Scientist: The target is bacterial lipoprotein signal peptidase: MPDSSLRLIWISALVILLDQITKQAALAWLPLHQIVEVMPGFDWYLTYNTGAAFSFLADAGGWQRWFFTISTIIISVGIAFWINRVPVDEKLTAVSLCLILGGALGNLIDRIYLGYVIDYIQVWLGSYPWPAFNIADAAISVGATVLILSSFKGSGKSAADDS

The starting design is a 73-residue minibinder: EFEAAIGILLYFRFHRFAEREIQKLDKILEEDDDDDDDEEEEEIKNFMRFLMIIHIILQIKLLKLIYREIKKR

A model of the two together, with the target as the first chain:
Amino acid sequence: MPDSSLRLIWISALVILLDQITKQAALAWLPLHQIVEVMPGFDWYLTYNTGAAFSFLADAGGWQRWFFTISTIIISVGIAFWINRVPVDEKLTAVSLCLILGGALGNLIDRIYLGYVIDYIQVWLGSYPWPAFNIADAAISVGATVLILSSFKGSGKSAADDS
Amino acid sequence: EFEAAIGILLYFRFHRFAEREIQKLDKILEEDDDDDDDEEEEEIKNFMRFLMIIHIILQIKLLKLIYREIKKR
Repeated sequence: MPDSSLRLIWISALVILLDQITKQAALAWLPLHQIVEVMPGFDWYLTYNTGAAFSFLADAGGWQRWFFTISTIIISVGIAFWINRVPVDEKLTAVSLCLILGGALGNLIDRIYLGYVIDYIQVWLGSYPWPAFNIADAAISVGATVLILSSFKGSGKSAADDS
Repeated sequence: EFEAAIGILLYFRFHRFAEREIQKLDKILEEDDDDDDDEEEEEIKNFMRFLMIIHIILQIKLLKLIYREIKKR
């Protein structure tokens, strides 16, 4: 696979590693469902929805978990094929996709192994608490944002050259 | 590529939102069996179905956009 952005897949691996380490740290040190203030607008807030774990695994309710798991697998496979087709010299696109894939797989590990996703970062928009999230979610959001900007940078560069 | 990037952002943000809401609502339905509030239960189930439908639509649209990005290469 010469010239393929799959050569950058170690970025995805790094995201997964960082995501799993931070989730384990949160489980070890943070109290469940309790706000731990760090600074104005930012808290540690460990949360995960175990539901009724037996209902989740044994009953009809368990199919919702697998719905979300299978959805993520399908999208992750699609993104992996996309990464394979992107030339490695398109760095912004390549890195963005690797961040997104790493984040998707990080949360996927939780869904498969635990049955739920670990969240521990809470930020506030004024008085409104944004839903708690994790490093995997951040990687996806940052990756998607950089990918959006990459599409504008190409177009904006052409426009700027015309000026 | 812009459309695919927006699709990724919308899909994954909604995926996490729908996942959290459906897990929470499913737990409410499991615990609330002492009142015969069939209208409220049905409204909860319909909202869960709505979230699932939105998720499927977003996934299909994103898959089409990813396919187009792959095909460009």

Where does it sit?

Colleague: Its two helices lie against a mostly helical site. The first meets nonpolar target residues such as F68, I75 and I148, and a charged cluster of R111, D119 and D137. The second runs from target F67 to W82 and R85. All structures and effects here come from computational prediction, not measurement.

Scientist: Call the best design so far the template. What happens with binder substitutions I to L at position 8, R to E at 13, K to G at 24 and H to F at 55?

Colleague: This mutant is predicted to weaken binding greatly. Binder L8 shifts from target I100 to I79 and W82, and binder H15 loses its hydrogen bond to target T72, although binder E13 gains one to target S141. Glycine may also destabilize the first helix.

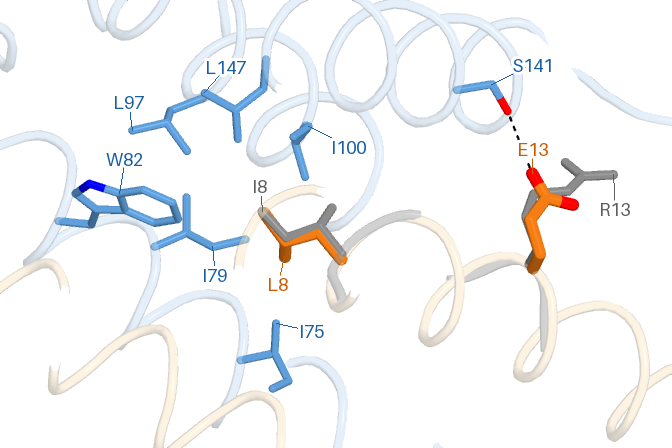
Substitutions I to L at 8 and R to E at 13, with old side chains gray, new ones orange, and target residues including W82, I100 and S141 blue. Dashes in these pictures mark polar contacts in a single prediction; the text follows the consensus of the predictions, so the two can differ.

Scientist: What about R to F at position 20, Q to P at 23, H to E at 55 and L to N at 62?

Colleague: It underperforms badly in silico, with no reliable placement. Binder R20's salt bridges to target D119 and D137 cannot survive, and proline may disrupt the helix, but the new contacts are unknown.

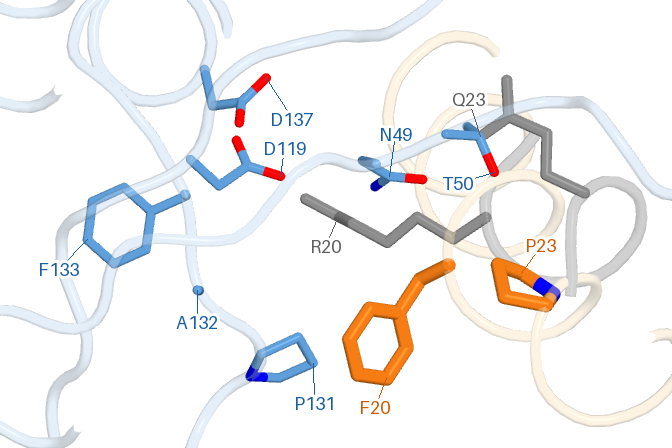
R to F at 20 and Q to P at 23, with target N49, D119 and D137.

Scientist: And L to M at position 9, F to W at 12, R to I at 20 and I to R at 70?

Colleague: The predicted effect is negative. Binder W12 adds a hydrogen bond to target D137, but position 20 loses both salt bridges. Binder R70 leaves target W82 and puts positive charge beside target R85, which may repel it.

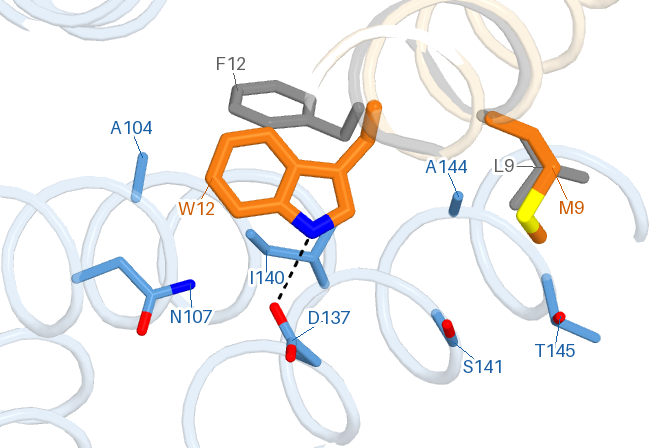
F to W at 12 and L to M at 9, with target N107, D137 and A144.

Scientist: How about A to S at position 5, I to D at 22 and E to N at 69?

Colleague: That is expected to hurt. Binder positions 5 and 69 keep their partners, while D22 gives up isoleucine's contact with target F68. Replacing hydrocarbon with charge beside that ring is a plausible cost.

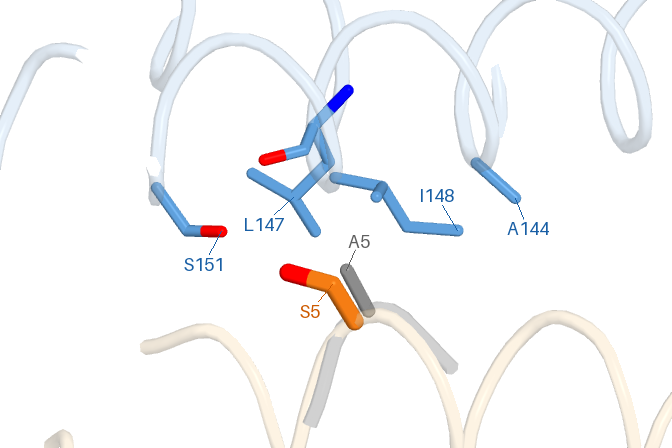
A to S at 5, with target L147 and I148.

Scientist: Consider E to D at position 1, E to K at 19, Q to Y at 23 and M to D at 48.

Colleague: The calculation strongly disfavors it. Reversing the charge at binder position 19 removes its salt bridge to target R111, and binder H15 loses hydrogen bonds to target T72 and R111. New contacts with target H33, F54 and S55 suggest a shifted pose.

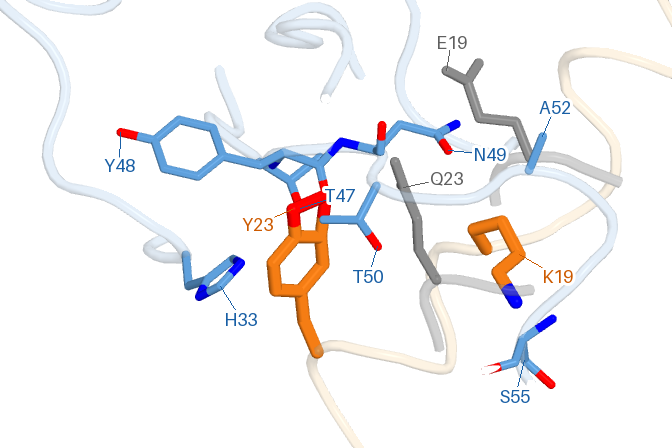
E to K at 19 and Q to Y at 23, with target H33 and N49 and the old binder overlaid on the new pose.

Scientist: What of F to M at position 12, R to H at 16 and L to W at 62?

Colleague: Predicted binding is far weaker, and the pose is too uncertain to read. In the template, binder F12 nestles among target I75, A104 and I140, while binder R16 pairs with target D119 and D137. Shorter, mostly neutral histidine probably cannot replace that arginine.

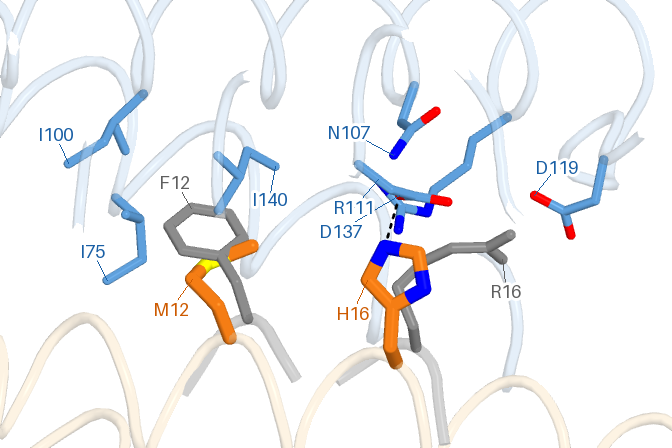
R to H at 16 and F to M at 12, with target D119, D137 and I140.

Scientist: And Y to F at position 11, R to S at 13 and E to K at 30?

Colleague: The predicted effect is about neutral, so the template stays. Binder F11 loses tyrosine's hydrogen bond to the target S71 backbone but still contacts target I75, suggesting the hydroxyl is dispensable. The other two positions only grazed the target to begin with.

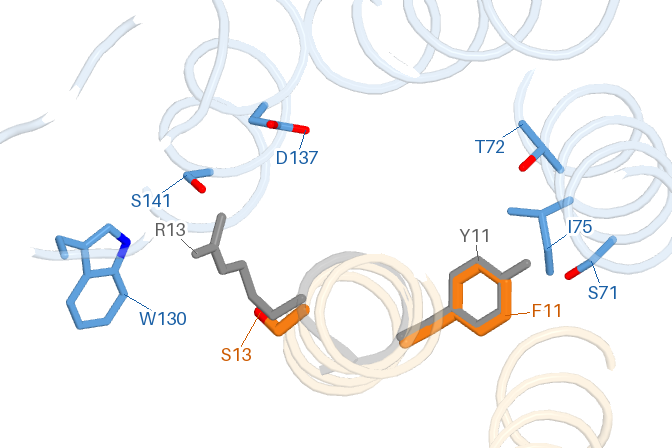
Y to F at 11 and R to S at 13, with target S71, I75 and S141.

Scientist: Take E to R at position 19, K to E at 27, E to F at 30 and L to Q at 62.

Colleague: This is expected to hurt severely, and no dependable pose emerges. Arginine at binder position 19 could repel target R111, glutamate's former partner, and glutamine probably suits target I75 less than binder L62 does.

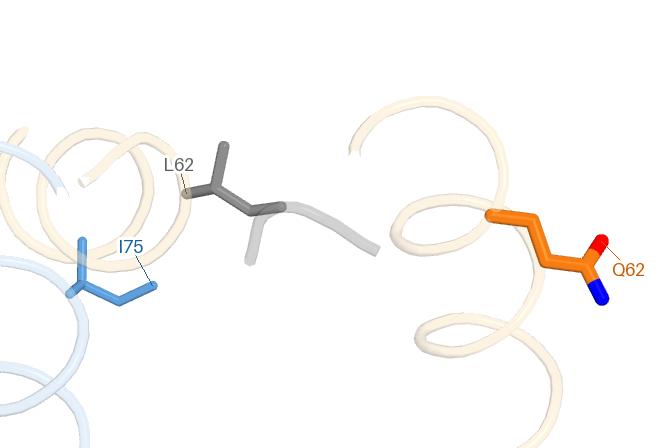
L to Q at 62, with target I75 and the mutant overlaid on the earlier design's pose.

Scientist: What about I to M at position 6, E to D at 19 and E to A at 69?

Colleague: It ties in silico and is not adopted. Binder D19 preserves the salt bridge to target R111, suggesting charge matters more than length there. Binder M6 and A69 still touch target I148 and W82, respectively.

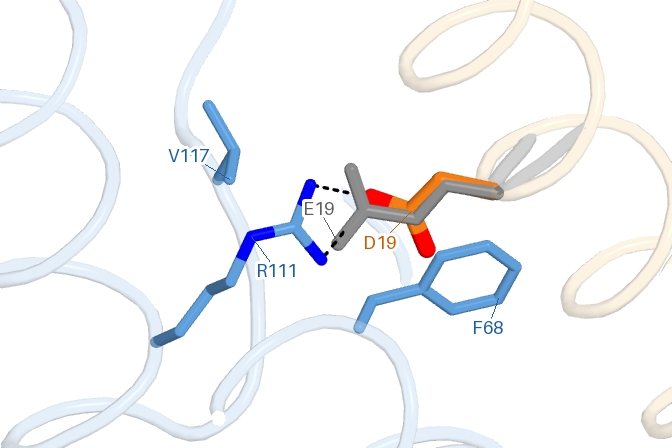
E to D at 19, with target F68 and R111.

Scientist: And I to V at position 6, R to L at 20, Q to W at 23 and E to M at 69?

Colleague: These are predicted to weaken binding. Three positions keep their partners, but binder L20 cannot reproduce arginine's salt bridges or its hydrogen bond to the target A132 backbone. A nonpolar side chain may suit this polar spot poorly.

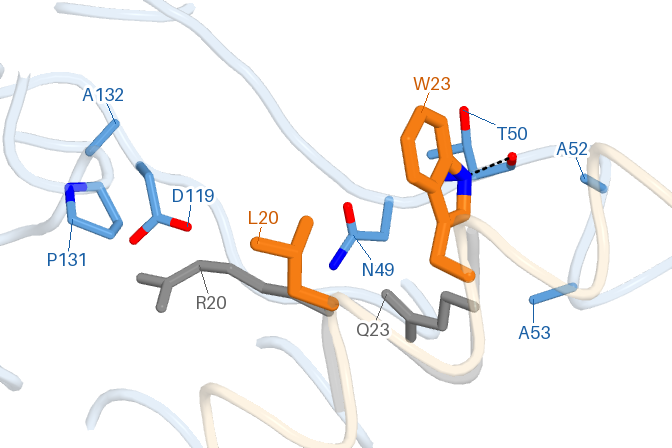
Q to W at 23 and R to L at 20, with target N49, D119 and A132.

Scientist: How about A to G at position 5, I to E at 6, Q to M at 59 and R to Q at 73?

Colleague: This mutant outperforms the start in silico and becomes the template. Binder M59 loses a hydrogen bond to target S71 but still lies against S71 and I75, where a nonpolar side chain may fit better. Binder positions 5 and 6 loosen their contact with target I148, and position 73 loses its salt bridge to target E90. Binder E1 gains a hydrogen bond to target S150, though it now sits near that same E90. The contacts do not clearly explain the gain.

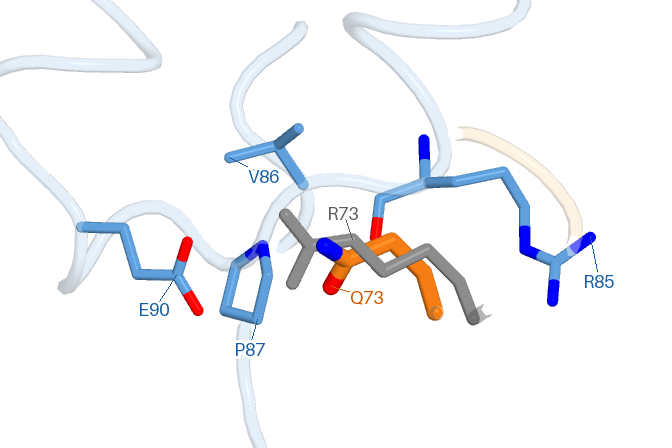
R to Q at 73, with target R85 and E90.

Scientist: From there, what about L to I at position 9, E to L at 19 and E to Q at 69?

Colleague: It is disfavored by the calculation. Binder L19 touches target F68 and R111 but cannot form the salt bridge, a likely cost. Binder position 9 also loses contact with target S141.

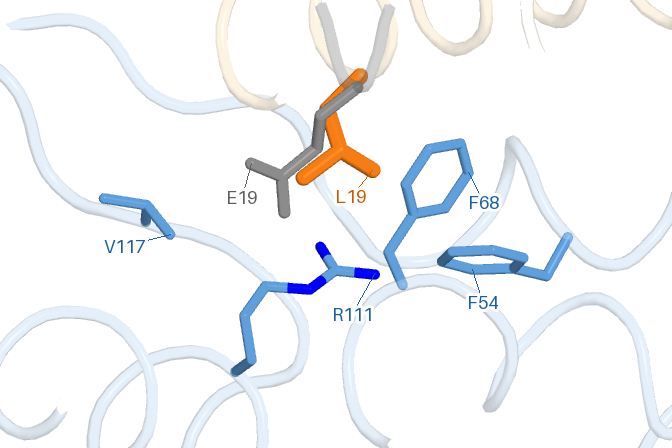
E to L at 19, with target F68 and R111.

Scientist: And E to Q at position 1, F to H at 2 and H to Q at 15?

Colleague: They are predicted to strengthen binding, and all enter the template. Binder Q1 keeps hydrogen bonds to target T93 and S150 while plausibly relieving repulsion from target E90. Binder H2 retains its packing and adds a backbone hydrogen bond to target S151, and binder Q15 preserves hydrogen bonds to target T72 and R111. No substitution can take sole credit.

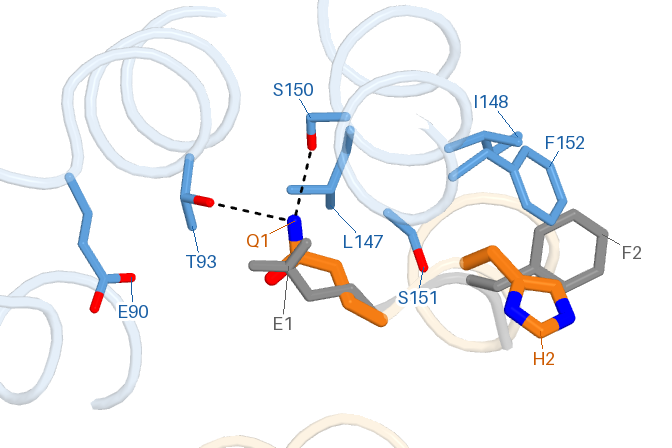
E to Q at 1 and F to H at 2, with target E90, T93, S150 and S151.

Scientist: Consider A to E at position 18, R to N at 20 and I to W at 70.

Colleague: Predicted binding hardly changes, and the template stands. Binder N20 has no persistent contact, so arginine's salt bridge appears dispensable in this combination. Binder W70 keeps target F81 and R85 but loses W82. A new hydrogen bond from binder H55 to target S71 may compensate.

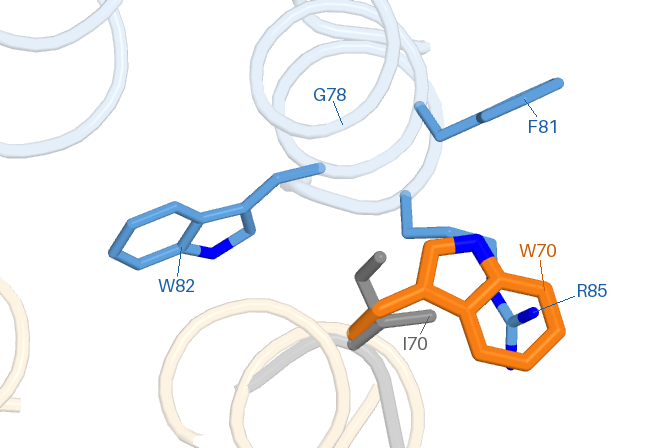
I to W at 70, with target F81, W82 and R85.

Scientist: What of Q to E at position 1, H to F at 2, G to A at 5 and E to K at 6?

Colleague: It underperforms in silico. Binder A5 regains packing against target L147 and I148, but binder positions 1 and 2 lose their hydrogen bonds. That fits a preference for Q1 and H2, without isolating either.

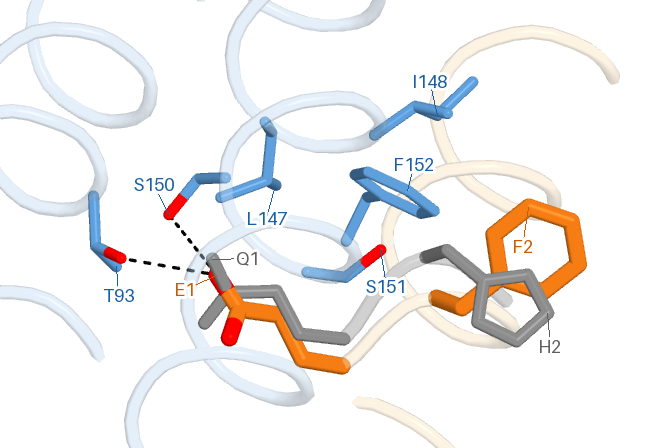
Q to E at 1 and H to F at 2, with target T93, S150 and S151.

Scientist: And E to K at position 6, R to M at 13 and E to K at 30?

Colleague: The calculation is roughly indifferent, so none is kept. Binder K6 still contacts target I148. Binder M13 trades a hydrogen bond to target S141 for contact with target W130, and binder K30 leaves target A52 to hydrogen-bond with target S55. These positions seem tolerant.

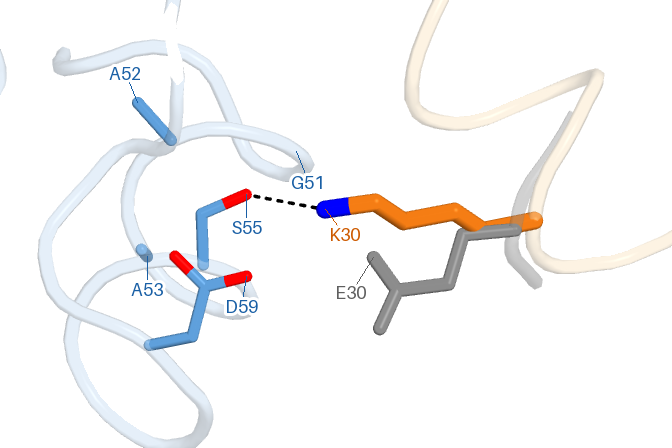
E to K at 30, with target A52 and S55.

Scientist: Which design is best overall?

Colleague: The predictions favor the template carrying Q1, H2, G5, E6, Q15, M59 and Q73: QHEAGEGILLYFRFQRFAEREIQKLDKILEEDDDDDDDEEEEEIKNFMRFLMIIHIILMIKLLKLIYREIKKQ

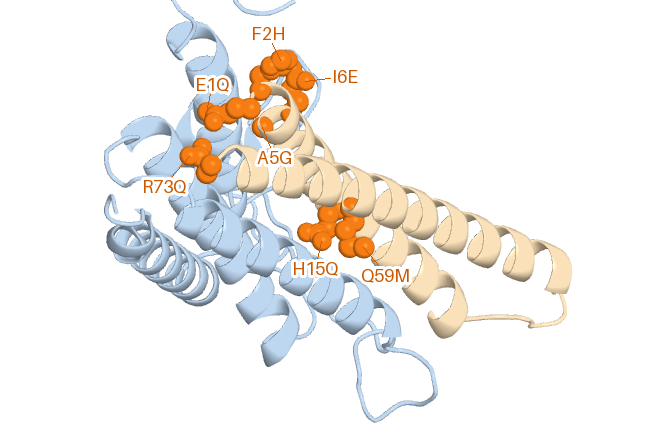
The final complex, with the target pale blue, the binder pale orange and side chains differing from the start as orange spheres.

Scientist: What does this target want from a binder?

Colleague: The predictions favor nonpolar packing around a charge-matched center, though grouped substitutions make individual roles inferences. Binder I8, L9 and F12 cover target I100, I140 and A144, and binder I22 meets target F68. Binder M59, L62, L63, I66 and I70 follow the target helix through I75 and W82.

At the center, the favored binder has an acid at 19 and a hydrogen-bonding residue at 15 for target R111, plus arginine at 16 for target D119 and D137. Arginine also suits position 20, although asparagine is tolerated in one combination. Neutral polar residues are favored at 1 and 2.

The calculations argue against positive or nonpolar side chains at binder position 19 and nonpolar ones at 20. More tentatively, they disfavor an acid at 22, polar or bulky replacements for L62, proline within the first helix, and like charges beside target R85 or E90.